Interviewer: The target is protein DltD from Bacillaceae, possibly a single domain: MIDIISESAESQLVHHYCLLTQNNRYDLSIAFSSHFYGKSMVTSIQSSKMALLCLEDIHSEHYWAPKLGIADEDISEIQTFFSMVLQSKHICEL

The starting binder is a nanobody, numbered sequentially: QVQLVESGGGSVQAGGSLRLSCAASGSTSSIVLMGWYRQAPGKQRELVAAIINGRLLVYADFVKGRFTISRDNAKNTVYLQMNSLKPEDTAVYYCKADTKRSGGKLSFISYWGQGTQVTVSS

In silico complex, binder last:
Amino acid sequence: MIDIISESAESQLVHHYCLLTQNNRYDLSIAFSSHFYGKSMVTSIQSSKMALLCLEDIHSEHYWAPKLGIADEDISEIQTFFSMVLQSKHICEL
Amino acid sequence: QVQLVESGGGSVQAGGSLRLSCAASGSTSSIVLMGWYRQAPGKQRELVAAIINGRLLVYADFVKGRFTISRDNAKNTVYLQMNSLKPEDTAVYYCKADTKRSGGKLSFISYWGQGTQVTVSS
Repeated sequence: MIDIISESAESQLVHHYCLLTQNNRYDLSIAFSSHFYGKSMVTSIQSSKMALLCLEDIHSEHYWAPKLGIADEDISEIQTFFSMVLQSKHICEL
Repeated sequence: QVQLVESGGGSVQAGGSLRLSCAASGSTSSIVLMGWYRQAPGKQRELVAAIINGRLLVYADFVKGRFTISRDNAKNTVYLQMNSLKPEDTAVYYCKADTKRSGGKLSFISYWGQGTQVTVSS
């Protein structure tokens, strides 16, 4: 038996990116919602996994790189990409 | 300081092609990203394509192989080859360069061009 305690719905803008490095391709989907605790949901199609990331989380590459299936040689460039498309949690927590 | 000069915009019929150029001048050795954004009336500015560290190519999925970004490192110039243009590609296209701040590992200063109009008629 499942009780529904609360329900909400929203329309969500999802940006889809194709990232090409010398050796790898990453297909990432990025969606922001206030329901993500001020973070963006970053989804990797290749790994079928996601991570919640804000701008401040880009320095935690040991967390998000293996979770998103990002090869070590590509971390620095993808970190730079995240710095350009992710939002600061301070803006989103308000 | 970085200055960006865009060229190559204009009007074209659907199915046509345009090539945008963005030449960077000034303190260009610190540039980490060069790329293109676009903004249609009533919409937010959105990424189209970028090159990070001259190695990582980033494309928004909506370009779906129709656009190709490239860079001439000797000229500090980035190009956007736009093929199979559609009316929904109509927008002002802005060149962007992000430069690395001294002492900041992921701290950047963004510079924008004035924008160049691309109009695709059906």

Where do they meet?

Designer: The binder's CDR2 region forms backbone hydrogen bonds along the target's His16–Leu20 strand and leans on the helical stretch bearing Glu77, Ile78 and Phe81. CDR1 and CDR3 also reach the target's helices. Every structure and binding change here is a computational prediction, not an observation.

Interviewer: We compare each mutant with the parent sequence, the best so far. Take L56G/L106N/F108L. Leu56 nestles against target Leu19–Thr21, Glu77 and Ile78; Leu106 meets target Ile58, His59 and Gln79; Phe108 grazes target Thr80 and Ser83. I claim it binds better. Agree?

Designer: Disagree; predicted binding is far worse. No reliable pose emerges, plausibly because so much hydrophobic surface disappears.

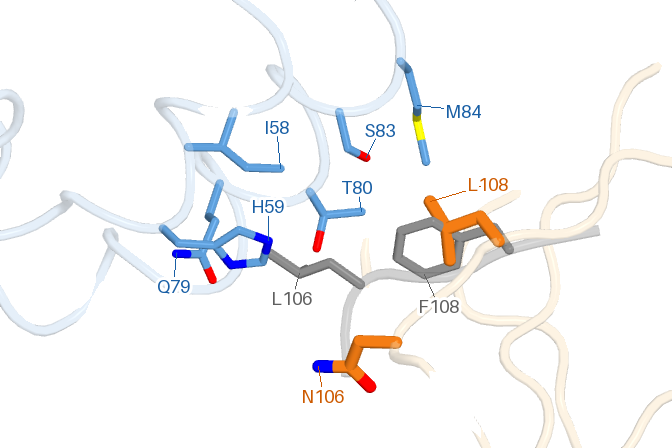
L106N/F108L overlaid on the parent's pose near target Ile58, His59 and Gln79, with old side chains gray, new ones orange and target residues blue. Each close-up shows one of several predicted models, with close polar atoms joined by dashes; the text follows the consensus of the predictions, so the two can differ.

Interviewer: Does D98E/L106I bring stronger binding? Asp98 rests on target Met84, and Leu106 has its three contacts.

Designer: No, predicted binding about matches the parent's. Glu98 only brushes target Ser83, and Ile106 keeps just target His59. A new hydrogen bond from Asn53 to target Glu77 may compensate.

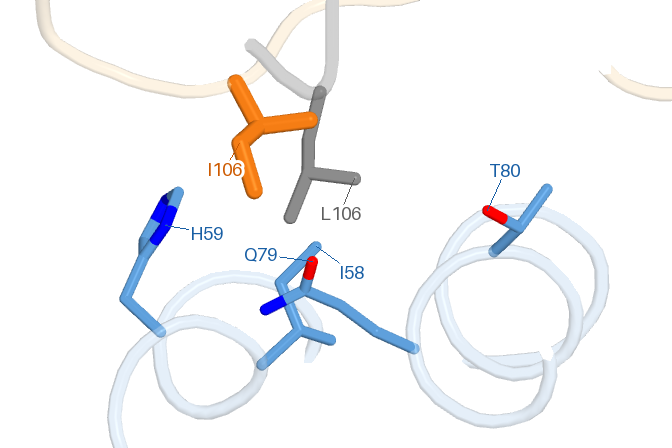
L106I beside target Ile58, His59 and Gln79.

Interviewer: Arg55 forms a salt bridge with target Glu77. Tyr59 bonds backbone to backbone with target Cys18 and lies against target Leu20. Is R55A/Y59M a weaker or stronger partner?

Designer: Far weaker, the prediction says, with no dependable pose. Alanine cannot form that salt bridge, though either substitution could be responsible.

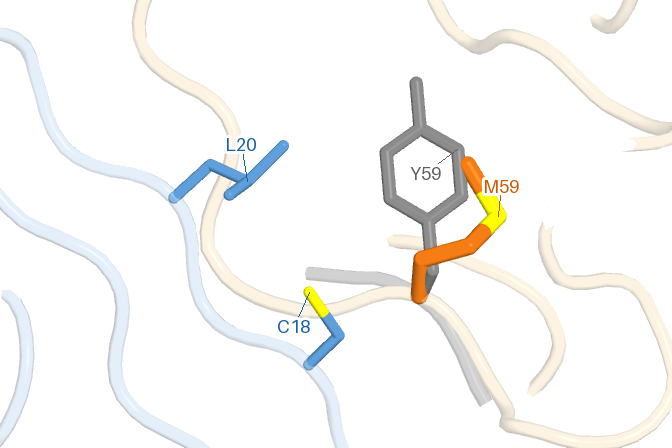
Y59M overlaid on the parent's pose at target Cys18 and Leu20.

Interviewer: R55G/L56F alters the salt-bridging arginine and the nestled leucine. True or false: it binds less well than the parent.

Designer: True, far less well in the model, which cannot place it confidently. Losing the charge while adding a bulky ring may spoil the fit.

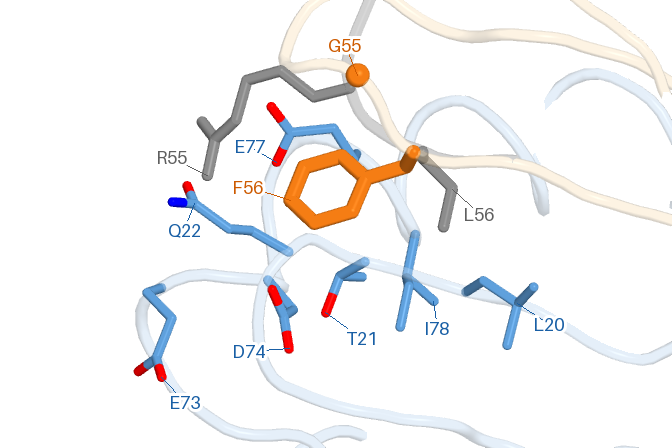
R55G/L56F overlaid on the parent's pose near target Glu77 and Ile78.

Interviewer: Does S30G/L33M/D98N strengthen or weaken the complex? Ser30, in CDR1, has no lasting contact; Leu33 and Asp98 touch target Met84.

Designer: It is predicted to strengthen it, and becomes the parent sequence. Met33 and Asn98 still touch target Met84, while Leu56 leaves target Thr21. Flexible methionine and uncharged asparagine may suit that nonpolar neighbor, but their effects cannot be separated.

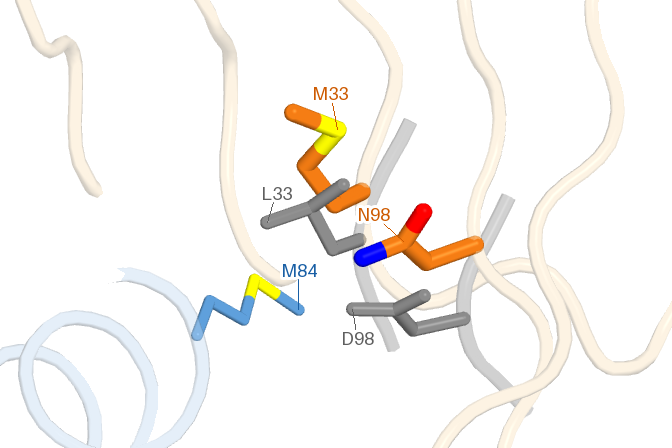
L33M/D98N beside target Met84.

Interviewer: Suppose this parent acquires R55Y/F108M, replacing the arginine paired with target Glu77 and the ring skimming target Thr80, Ser83 and Met84. Which way would binding move?

Designer: Steeply downward, by prediction, without a credible pose. Tyrosine is large but offers the glutamate no positive charge.

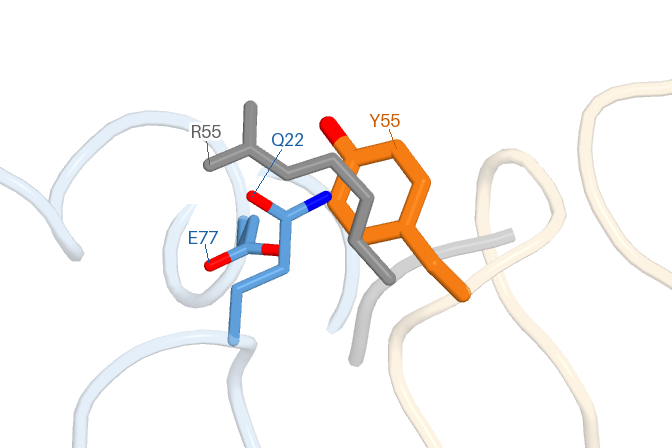
R55Y near target Gln22 and Glu77.

Interviewer: R55Q/Y59E changes that arginine and the tyrosine on target Leu20. My claim is that it binds better. Agree?

Designer: Disagree; it is modelled as far worse, and its placement is uncertain. Glutamine is neutral, and glutamate probably makes a poor neighbor for leucine.

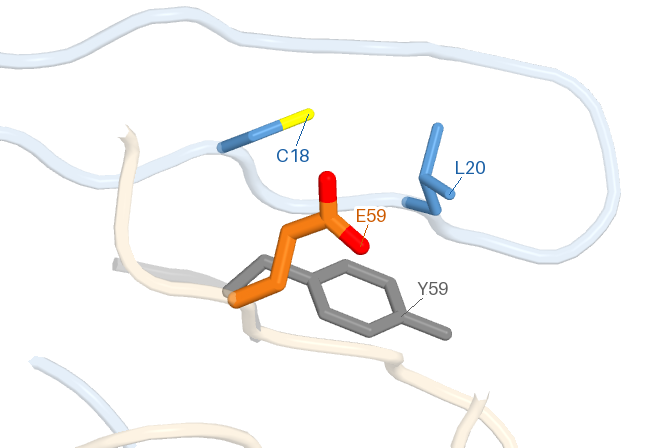
Y59E beside target Cys18 and Leu20.

Interviewer: Does Y59M/F108I give stronger binding? It replaces the ring on target Leu20 and the one skimming the helix.

Designer: No, predicted binding weakens. Met59 keeps the backbone bond to target Cys18 but loses Leu20, Ile108 just grazes target Ser83, and Asn98 leaves target Met84. Gains elsewhere apparently do not repay the lost packing.

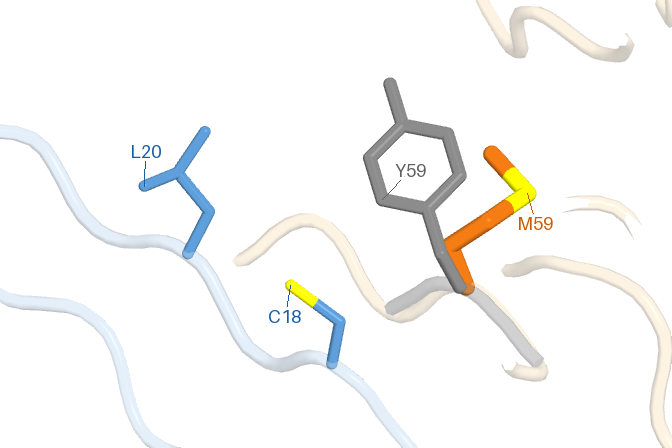
Y59M beside target Cys18 and Leu20.

Interviewer: Asn53 lightly touches target Glu77 and Thr80, while Ser107 has no regular partner. Is N53A/S107G weaker or stronger?

Designer: Weaker, it appears from the prediction. Neither new residue holds a contact; Leu56 trades target Ile78 for Thr21, and Leu106 loses target Gln79. Both loops may sit differently.

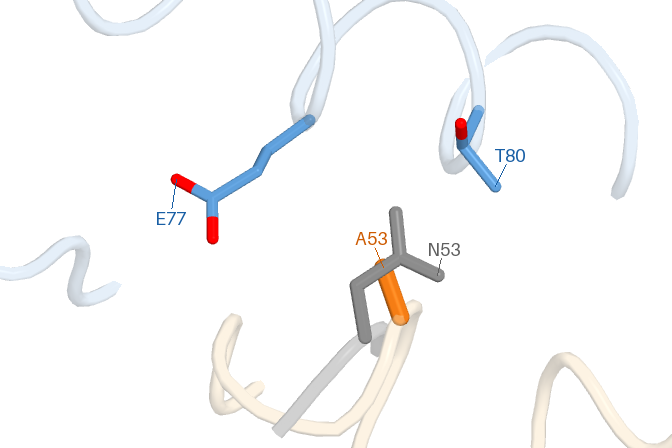
N53A near target Glu77 and Thr80.

Interviewer: K100E/S110D changes two CDR3 residues without steady target contacts. True or false: it binds less well.

Designer: False; it is predicted to bind better and becomes the parent sequence. Neither acid engages the target, though Ile52 gains packing on target Glu77. The added negative charge might act indirectly; the contacts offer little explanation.

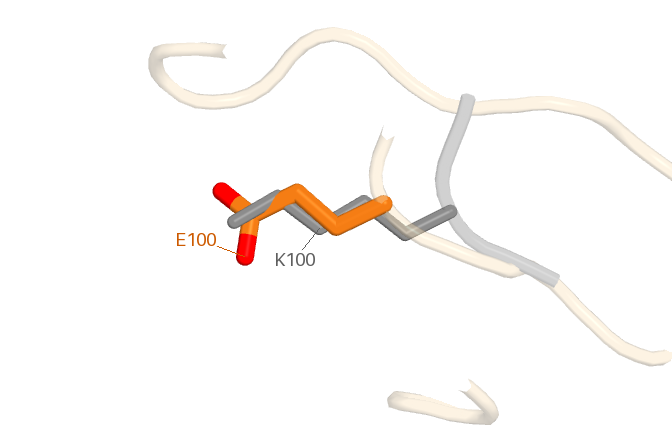
K100E, with no target residue close enough to draw.

Interviewer: Ile52 touches target Glu77, Thr80, Phe81 and Met84; Val58 touches target Leu19 and Phe81; Leu106 meets target Ile58, His59 and Gln79. Does I52V/V58F/L106F strengthen or weaken the complex?

Designer: It greatly weakens the modelled complex, leaving no trustworthy pose. Shrinking one side chain and enlarging two may upset close packing.

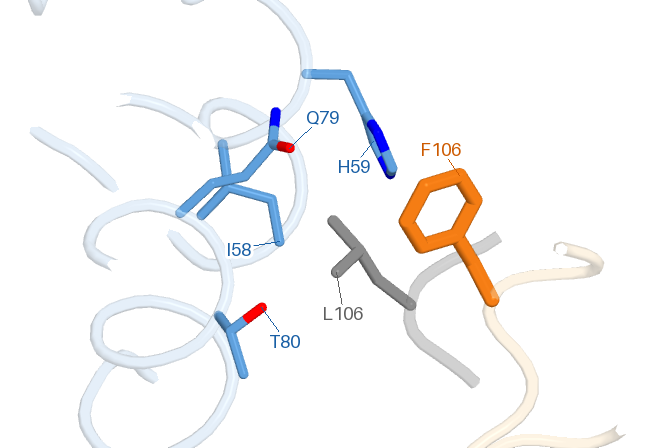
L106F overlaid on the parent's pose near target Ile58, His59 and Gln79.

Interviewer: Where would R55Y/L56A/L57K move binding? Arg55 lies against target Glu77, Leu56 against target Leu19, Leu20, Glu77 and Ile78, and Leu57's backbone bonds to target Leu20.

Designer: Far downward, the model suggests, with no settled pose. A positive charge and hydrophobic packing probably go missing at Glu77 together.

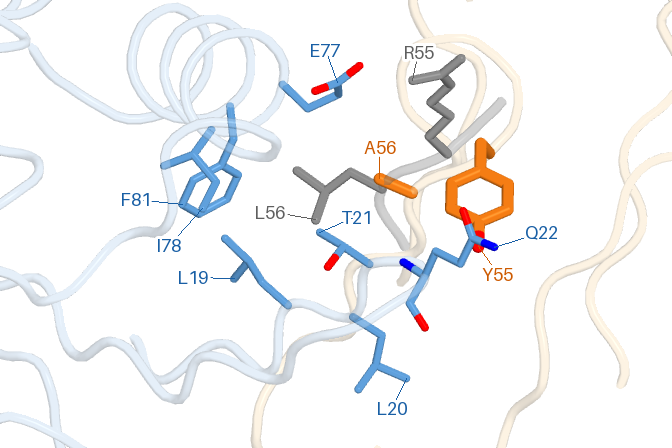
R55Y/L56A overlaid on the parent's pose near target Leu19, Glu77 and Ile78.

Interviewer: L56T/L57W replaces those same two leucines along the target's strand. I claim it is the better binder. Agree?

Designer: Disagree; the prediction is far worse and the docking unclear. Threonine may be too short and polar, although tryptophan could also interfere.

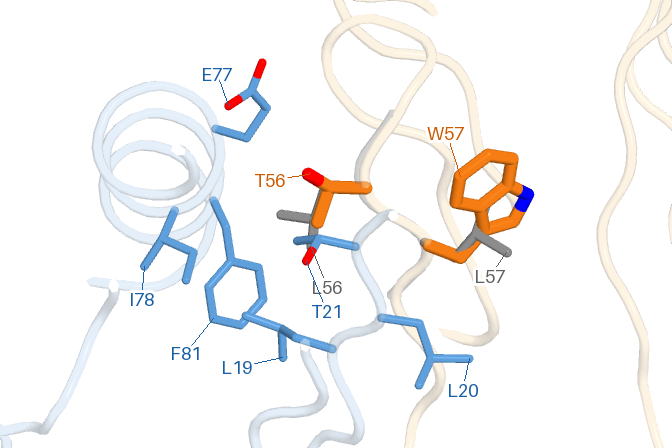
L56T/L57W overlaid on the parent's pose near target Leu19, Leu20 and Ile78.

Interviewer: Asn53 now rests on target Glu77, and Tyr59 still covers target Leu20. Does N53G/Y59M bring stronger binding?

Designer: No, predicted binding weakens sharply. Gly53 holds no contact, and Met59 again keeps only its backbone bond. Arg55 gains target Gln22, while Ile52 and Leu56 lose target Glu77 and Ile78 respectively, suggesting CDR2 loosens from the helix.

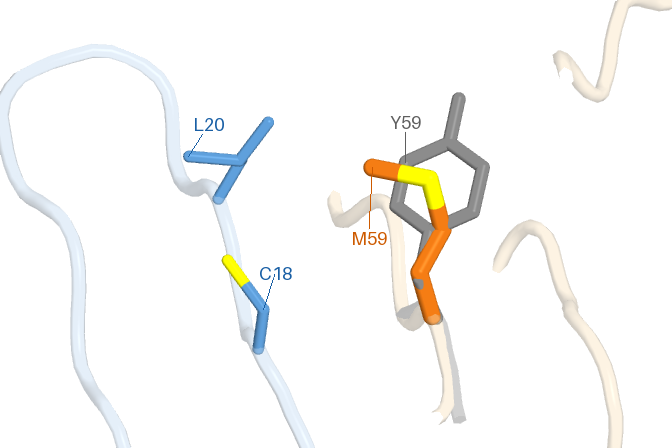
Y59M next to target Cys18 and Leu20.

Interviewer: Gly54 in CDR2 and Ser102 in CDR3 make no persistent contacts. Is G54D/S102P a weaker or stronger partner?

Designer: Stronger, by prediction, so it becomes the parent sequence. The contacts are unchanged and do not explain it. Both substitutions restrict backbone freedom, which might steady the loops.

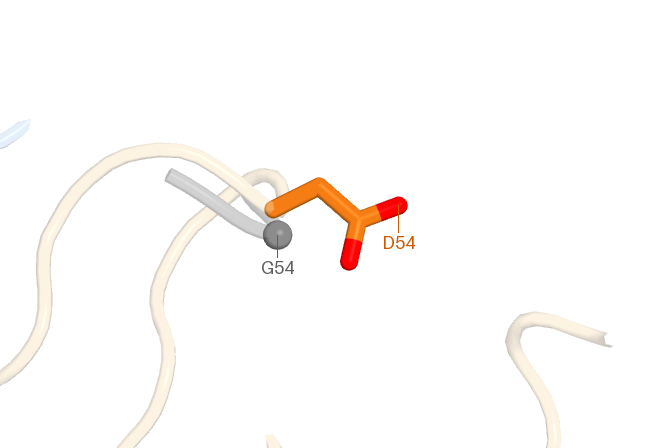
G54D, with no target residue near enough to show.

Interviewer: L56F/N98S changes the leucine on target Leu19, Glu77 and Ile78, and the asparagine brushing target Met84. True or false: it binds less well.

Designer: True, far less well in the model. Phe56 keeps those contacts and adds target Thr21, Tyr26 and Asp74, while Ser98 holds none. Touching more need not mean fitting better; the ring may be too bulky.

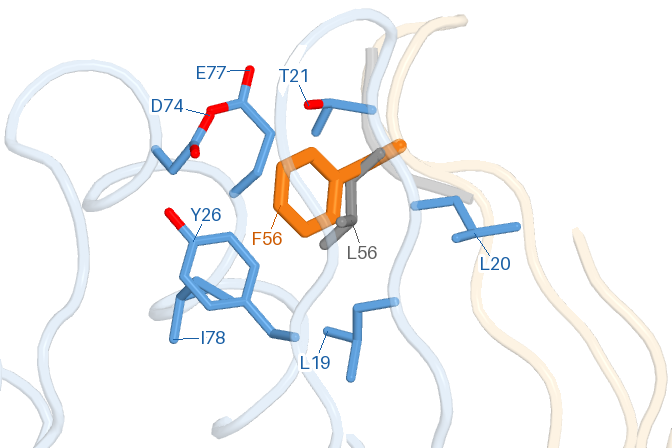
L56F among target Leu19, Thr21, Tyr26, Asp74, Glu77 and Ile78.

Interviewer: Does L56A/Y59F strengthen or weaken the complex? It shortens that leucine and removes the hydroxyl from the tyrosine on target Leu20.

Designer: It weakens it greatly, as computed. Ala56 touches target Thr21 and Glu77 but misses Leu19 and Ile78. Phe59 keeps its backbone bond yet loses target Leu20. Lost hydrophobic packing is the likely cost.

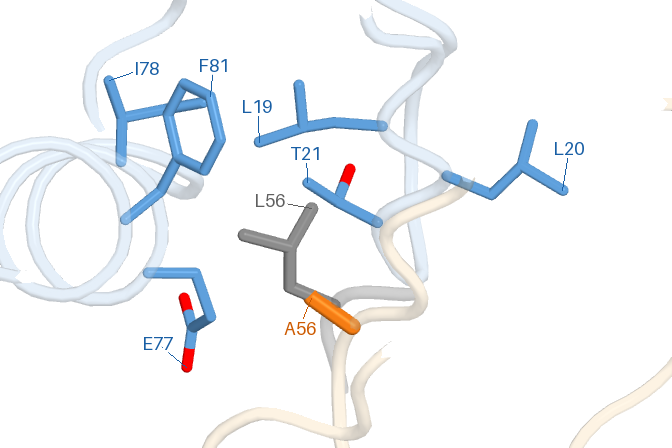
L56A near target Leu19, Thr21, Glu77 and Ile78.

Interviewer: Met33 sits on target Met84, and Leu56 against target Leu19, Glu77 and Ile78. With M33Y/L56N, where would binding move?

Designer: Far downward, the model expects, with no convincing pose. Asparagine approaches leucine's size but is polar, and tyrosine may crowd the target's methionine.

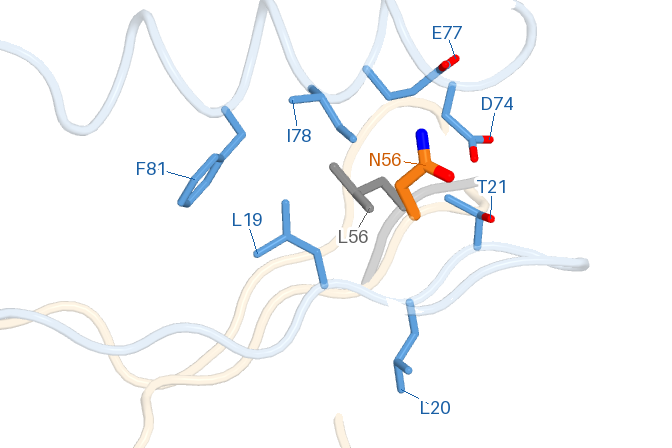
L56N overlaid on the parent's pose near target Leu19, Glu77 and Ile78.

Interviewer: Which design comes out best overall?

Designer: The one carrying S30G/L33M/G54D/D98N/K100E/S102P/S110D. Its predicted binding is far better than the starting design's, with moderate confidence in the interface. Its sequence is: QVQLVESGGGSVQAGGSLRLSCAASGSTSGIVMMGWYRQAPGKQRELVAAIINDRLLVYADFVKGRFTISRDNAKNTVYLQMNSLKPEDTAVYYCKANTERPGGKLSFIDYWGQGTQVTVSS

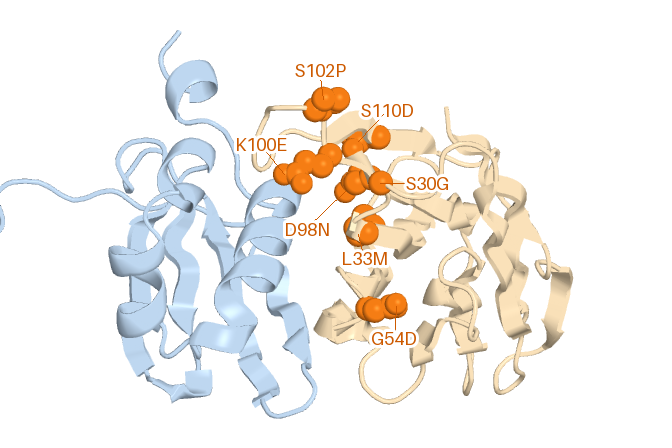
The final complex, target pale blue and binder pale orange, with side chains that differ from the start as orange spheres.

Interviewer: What does this target want from a binder?

Designer: The predictions favor keeping the contact face of CDR2. Binder residues 57, 59 and 61 supply backbone bonds to target Leu20, Cys18 and His16. Position 55 favors arginine opposite target Glu77, with Asn53 alongside. Position 56 favors a medium-sized hydrophobe, leucine, against target Leu19 and Ile78, and position 59 favors tyrosine over target Leu20. Aliphatic Ile52 and Val58 cover target Phe81, Met33 meets target Met84, and Leu106 reaches target Ile58 and His59.

They disfavor a neutral residue at 55, smaller, polar or aromatic ones at 56, and trimming Asn53. The predicted gains come at the margins, from changes near target Met84 and from acidic, proline or glycine substitutions at loop positions without steady contacts. Every mutant combines substitutions, so these preferences remain inferences.